A nanobody against a plasmid stabilization protein

An arginine stands on one strand of this site, offering a positive charge beside a patch of leucines, isoleucine and valine. It belongs to a plasmid stabilization protein from Actinomycetes, or possibly one domain of it. All structures and binding outcomes below were computed, and none was measured.

Target: MNYRITWEPSATHAAVRFLKDDPAGLAAVYEAVDTLAKEPRPTGSTAYGPNIRRLRVGDYRVLYVIDEDVIRILVTNLGRTP

Starting nanobody: QVQLVESGGGLVQAGGSLRLSCAASGAILRLFIMTWFRQAPGKEREFVAAVYGPDFPDTYLPSVKGRFTISRDNAKNTVYLQMSSLKPEDTAVYYCGGFFIVDEDWTEFYEYWGQGTQVTVSS

Modelled complex:
């Protein structure tokens, strides 16, 4: 099963800001998010009910929602620990 | 920084209704996903409902679908759970939770939870 990955504007804006000072960190984030297409519930992620998950990638946290009806992952937020 | 306060719980007879509120206060720049969970004595915490953004439908625990409605009022930073056709098995402490941006730089989001409100449904 291959989930289509969509980024909400707020998550995209955060990624653009982080890219300016941490391109390597963001490359790791994009790679980890891409793997969700085939593994939407990896063992390293934290469940928040049946459809909400948080994935940690280095200093970053990715909040996303799994839409089983249309086989889509929506990345809602991207944050970084200071 | 952010505080979530649940209210609206209480004792109600089976078949009755209650409206829970979850008011978020503090230095909030944005709230994202809001949820309700519940925990009955001796049981694990259980997902009840979530409200997302306008492009994703609300989700519900199957056993409450059609009886409970989650909604939010962004102007008041408040999330509601309208509970109808209540059953004794709905008895639990109900917790709201959510994810918030509180930094002016929008560099981090935080998970916050309320302390819960008791709902007791008698036969």
């Amino acid at each position: 099963m291959n989930y289509r990955i969509t980024w909400e504007p707020s998550a995209t804006h955060a990624a653009v800001r982080f890219l300016k000072d941490d391109p390597a960190g963001l490359a790791a984030v994009y790679e980890a998010v891409d793997t969700l297409a085939k593994e939407p519930r990896p063992t390293g992620s934290t469940a928040y009910g049946p459809n909400i998950r948080r994935l940690r990638v280095g200093d970053y946290r990715v909040l996303y929602v799994i839409d089983e009806d249309v086989i889509r992952i929506l990345v809602t937020n991207l944050g970084r620990t200071p | 920084q952010v505080q979530l306060v649940e209210s609206g719980g209480g004792l109600v007879q089976a078949g009755g209704s209650l409206r829970l509120s979850c008011a978020a206060s503090g230095a909030i720049l944005r709230l994202f996903i809001m949820t309700w969970f519940r925990q009955a004595p001796g049981k694990e915490r259980e997902f009840v409902a979530a409200v997302y953004g306008p492009d994703f439908p609300d989700t519900y625990l199957p056993s409450v679908k059609g009886r409970f409605t989650i909604s939010r009022d962004n102007a008041k930073n408040t999330v509601y759970l309208q509970m109808s056709s209540l059953k004794p098995e709905d008895t639990a402490v109900y917790y709201c939770g959510g994810f918030f941006i509180v930094d002016e730089d929008w560099t981090e989001f935080y998970e916050y939870w309320g302390q819960g409100t008791q709902v007791t449904v008698s036969s």

Numbering runs sequentially along each chain, with no antibody scheme. That arginine is the target's R61. In the starting model, the nanobody's CDR3 lay against it and reached the helix residues R17 and F18, while CDR1 and CDR2 covered the target's I52, L63 and V65. Each candidate made two edits to the best design so far.

1. Y52D with F109I was predicted to strongly destabilize the complex. The nanobody's Y52 in CDR2 had rested on the target's I52 and V65, and its F109 in CDR3 on R61, L63 and N77 through G79. No reliable pose emerged. A charge against hydrocarbon and the loss of a broad ring are both plausible causes.

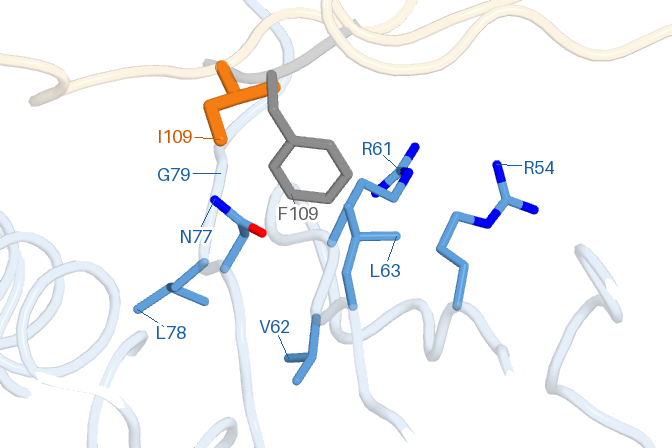
F109I with target R61, L63 and N77, in the colours used for all close-ups: old side chain gray, new one orange, target blue. Each close-up shows one of several predicted models, with close polar atoms joined by dashes; some don't hold up in repeat predictions, and the text doesn't count them.

2. A50Y and F99M were predicted to diminish binding sharply. The nanobody's small A50 in CDR2 had only grazed target I52, while F99 in CDR3 lay against target Y48 and L63. The variant could not be placed confidently. Tyrosine may have been too bulky, or flexible methionine a poor substitute for the ring.

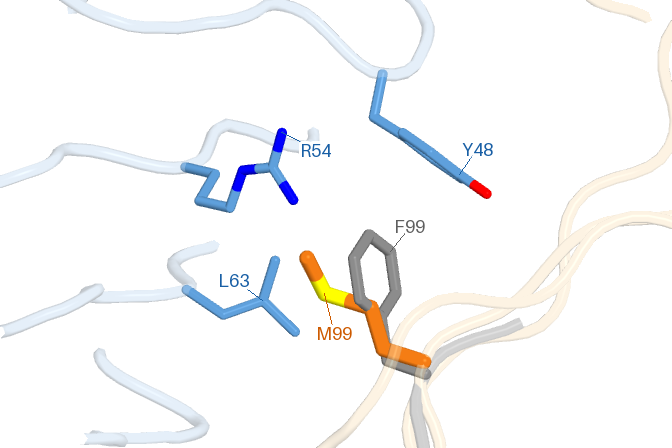
F99M, overlaid on the earlier pose, with target Y48, R54 and L63.

3. The CDR1 pair R30P and F32Y was predicted to be neutral, and was not kept. Proline gave up the arginine's hydrogen bond to target S10. Tyrosine left target N77 to sit against T76 and hydrogen-bond to E8. The changes may have offset each other, or neither mattered much.

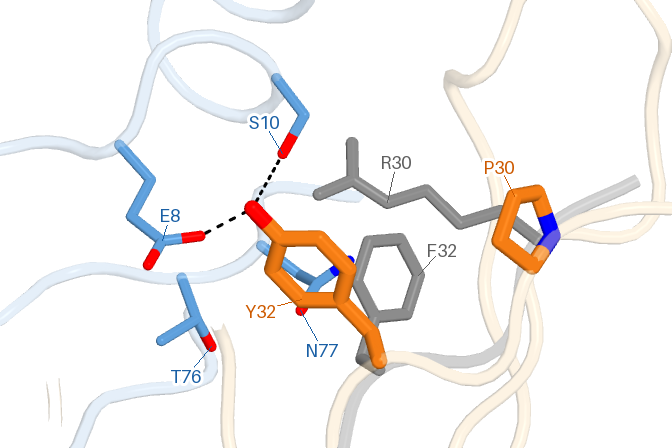
F32Y and R30P with target E8, S10, T76 and N77.

4. I33L with Y52F was predicted to be deleterious. The nanobody's I33 in CDR1 had touched target I52 and L63, and its Y52 had touched I52 and V65. Both edits were conservative, yet the model found no dependable pose, so the contacts cannot explain the decline.

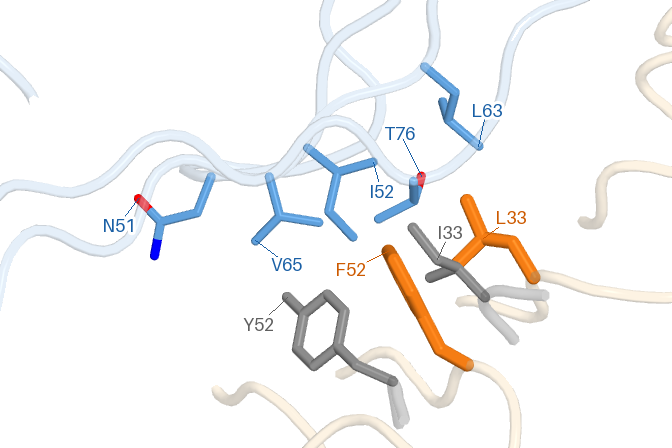
I33L and Y52F with target I52, L63 and V65.

5. F109K and Y112F, both in CDR3, were predicted to destabilize the complex. Lysine held none of the phenylalanine's contacts, and position 112 had no lasting contact with either ring. The nanobody's W106 newly met target S10 and A14. F109K is the likelier cause, since it put a positive charge where a ring had lain against target R61 and L63.

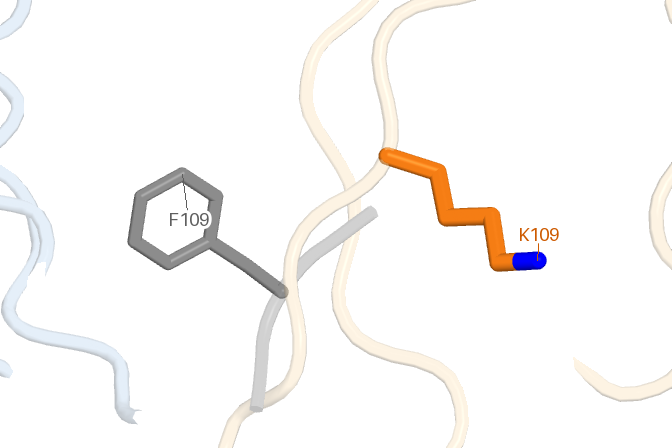
F109K, with the old binder overlaid on the new pose and no target residue near enough to draw.

6. R30S with Y52F was predicted to boost binding, and became the best design so far. Serine dropped the hydrogen bond to target S10, while phenylalanine kept the tyrosine's packing on target I52 and V65, nonpolar partners with little use for a hydroxyl. The nanobody's F32 also moved from target N77 to E8, L74 and T76. Neither edit can take sole credit, but the result casts suspicion on I33L in candidate 4.

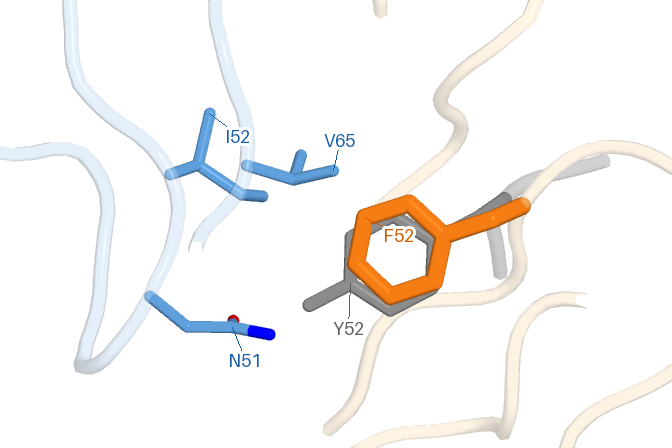
Y52F with target N51, I52 and V65.

7. For F100G and T107P in CDR3, the prediction was strongly deleterious. The nanobody's F100 had no stable target contact, but T107 touched target F18 and made a backbone-to-backbone hydrogen bond with R80. No trustworthy pose remained. Proline, which lacks an amide hydrogen and restricts the backbone, may have spoiled that pairing, and glycine may have loosened the loop.

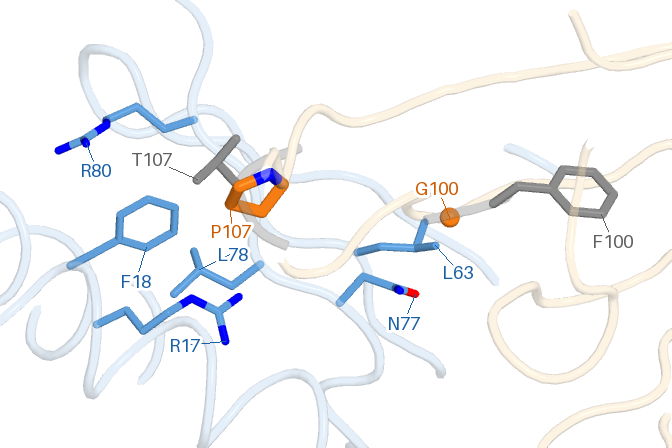
T107P and F100G with target F18, L78 and R80.

8. P57R and D105S were predicted to greatly destabilize the complex. The nanobody's P57 in CDR2 had brushed target D67, while D105 in CDR3 held target R17 through a salt bridge and a backbone hydrogen bond. The variant's placement was uncertain. Serine cannot form that salt bridge, and losing proline may have relaxed CDR2.

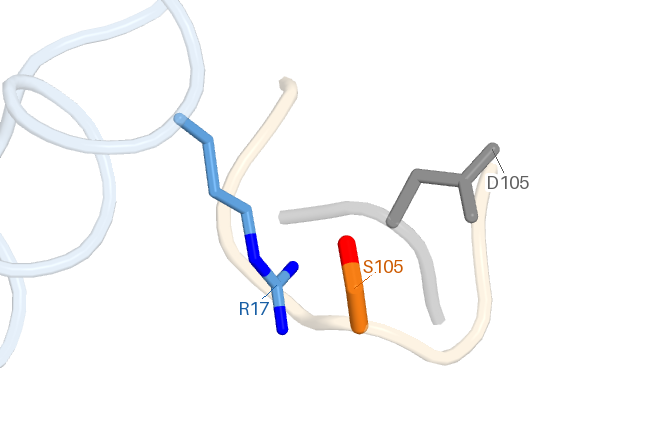
D105S with target R17.

9. E108D with F109W was predicted to stabilize the complex, and both edits were carried forward. In the best design so far, E108 had only skimmed target R61; the shorter aspartate formed a salt bridge with it and lay against G79. Tryptophan kept the packing on target R61, L63, N77 and L78, exchanged G79 for R54, and added hydrogen bonds with R61, including to its backbone. A broad ring suits the flat ends of arginines, though the two edits' shares cannot be separated. The nanobody's I33 also reached target T76.

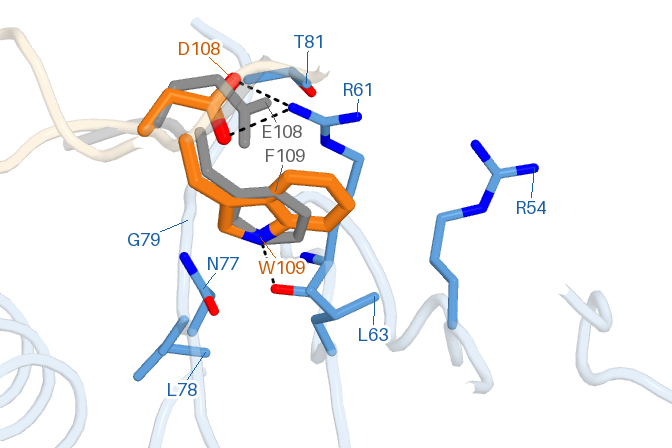
F109W and E108D with target R54, R61, L63, N77 and G79.

10. A steep drop in binding was predicted for D105T with T107I. The original CDR3 residues had used their backbones to hydrogen-bond to target R17 and R80, and the variant had no convincing pose. Such bonds could in principle survive new side chains, so the cause is unclear. As in candidate 8, a negative charge near target R17 was removed.

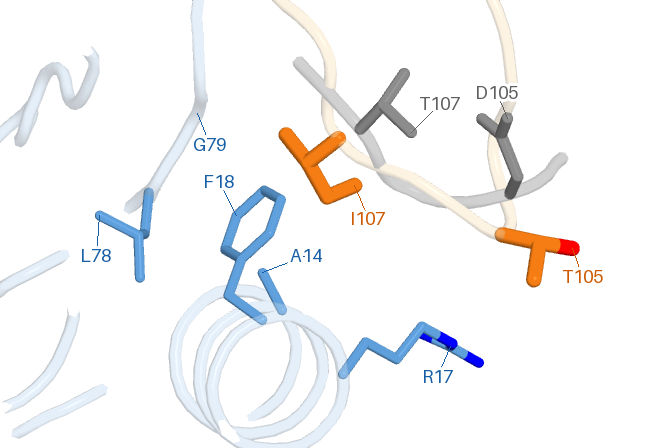
T107I and D105T with target A14, R17 and F18.

11. D108A and W109D were predicted to be highly deleterious, and the model settled on no pose. Alanine removed the charge that paired with target R61, and aspartate replaced the ring spanning target R54, L63 and their neighbours. Moving the acid one position along apparently could not make up for those losses.

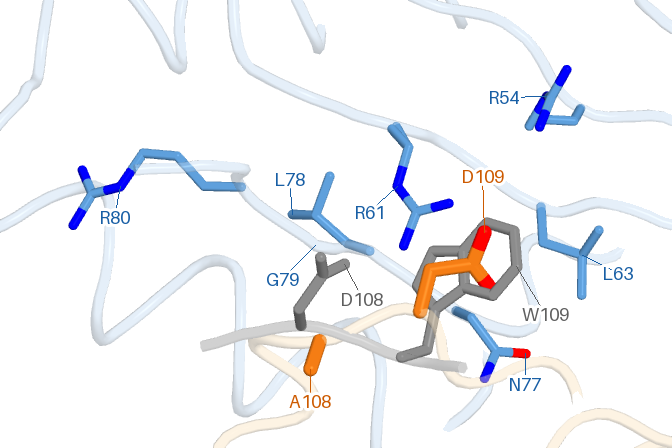
W109D and D108A, overlaid on the earlier pose, with target R54, R61 and L63.

12. F32L with I101L was predicted to diminish binding substantially. The nanobody's F32 had covered target E8, L74 and T76, whereas leucine met only N77. In CDR3, position 101 lost its faint touch on target S10 and N77. The pose shifted, and the nanobody's I33 and F52 both left target V65. The ring at 32 may help hold this side in place.

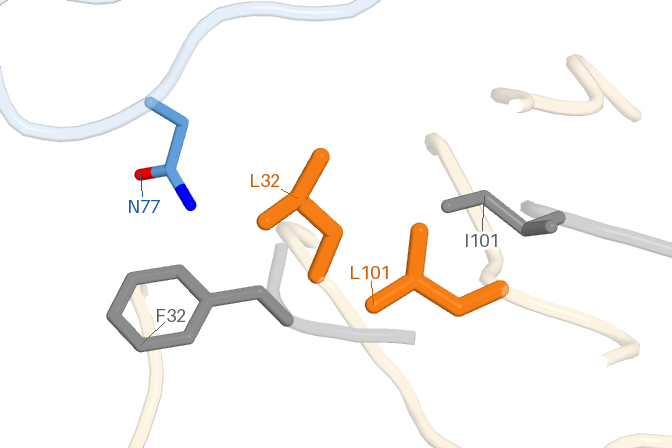
F32L and I101L with target N77, the old binder overlaid on the new pose.

13. F56R and W106G were predicted to destabilize the complex severely. In CDR2, F56 had spread across target V65, D67, R72 and L74, but arginine only grazed I52, L63 and T76. In CDR3, glycine lost the tryptophan's packing on the target helix at S10 and H13. The nanobody shifted, plausibly because it had lost rings on two separate parts of the site.

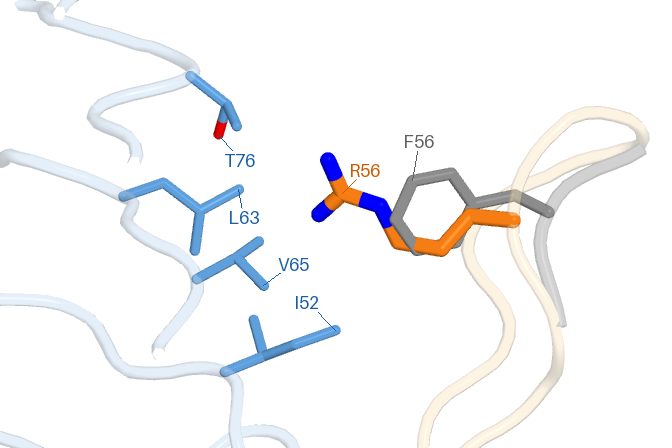
F56R with target I52, L63, V65 and T76, the old binder overlaid on the new pose.

14. The prediction for F52R with E111D was a large loss of binding. The nanobody's F52 had lain on target I52 and V65, and E111 in CDR3 had both touched and hydrogen-bonded to target Y48. No confident placement followed. Like candidate 1, this put a charge on a hydrophobic patch, and aspartate may also have been too short to reach Y48.

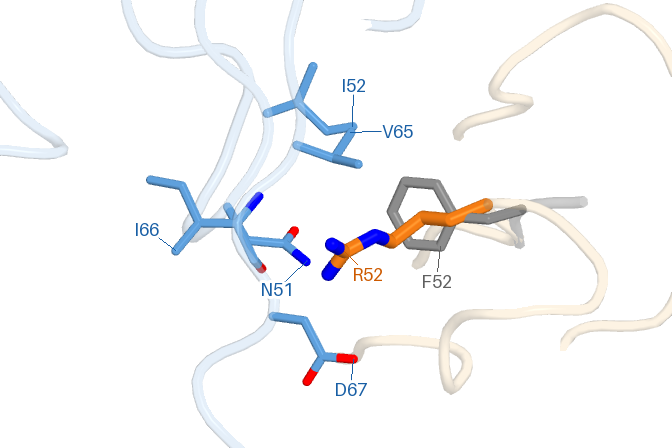
F52R, overlaid on the earlier pose, with target I52, V65 and D67.

15. W106G with D108E was predicted to be markedly deleterious. Glycine again lost target S10 and H13, while glutamate left R61 and G79 for F18, and the pose shifted. Earlier designs had tolerated glutamate at 108, and both W106G candidates shifted, so the missing tryptophan is the stronger suspect.

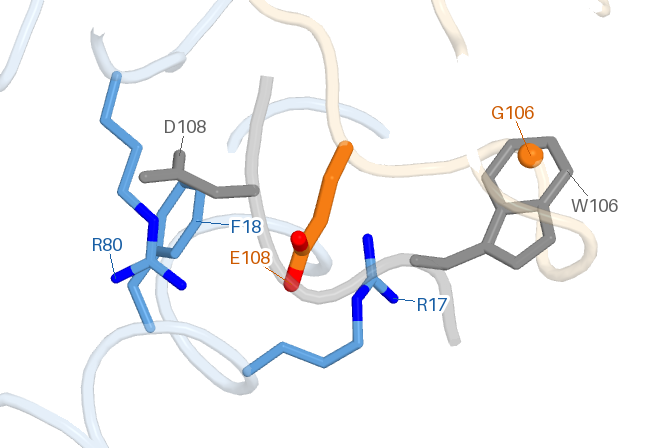
D108E and W106G with target R17, F18 and R80, the old binder overlaid on the new pose.

16. F32V and I33W in CDR1 were predicted to strongly diminish binding. Valine abandoned target E8, L74 and T76 and scarcely reached N77. Tryptophan kept target L63 but traded I52, V65 and T76 for Y48. The pose moved, with the nanobody's F56 leaving target D67 and R72. One side chain was probably too small for its place and the other too large.

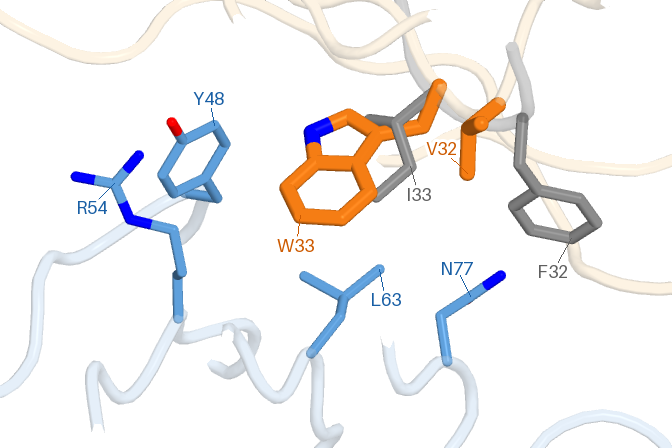
I33W and F32V with target Y48, L63 and N77, the old binder overlaid on the new pose.

The best design overall was candidate 9, carrying R30S, Y52F, E108D and F109W. It was predicted to bind far better than the start, with moderate confidence in the modelled interface.

Final nanobody: QVQLVESGGGLVQAGGSLRLSCAASGAILSLFIMTWFRQAPGKEREFVAAVFGPDFPDTYLPSVKGRFTISRDNAKNTVYLQMSSLKPEDTAVYYCGGFFIVDEDWTDWYEYWGQGTQVTVSS

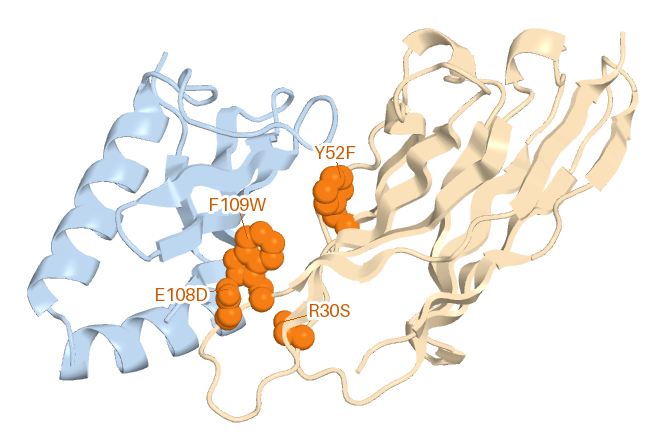
The final complex, with the target pale blue, the binder pale orange and side chains that differ from the start as orange spheres.

The predictions favor a binder that meets target R61 with an acid and a large aromatic, here D108 and W109. On the neighbouring strands, they favor uncharged packing: nanobody F52 on target I52 and V65, F56 on V65 and L74, F32 on L74 and T76, and a compact I33 among them. The best model also kept nanobody W106 on the target helix, D105 near target R17, T107 paired with the backbone of target R80, and F99 and E111 against target Y48. The hydrogen bond from binder position 30 appeared dispensable.

Because edits came in pairs, the warnings are inferences. The predictions argue against charges at binder positions 52, 56 and 109, against shrinking the rings at 32, 106 and 109, and against disturbing the CDR3 stretch from 105 to 107.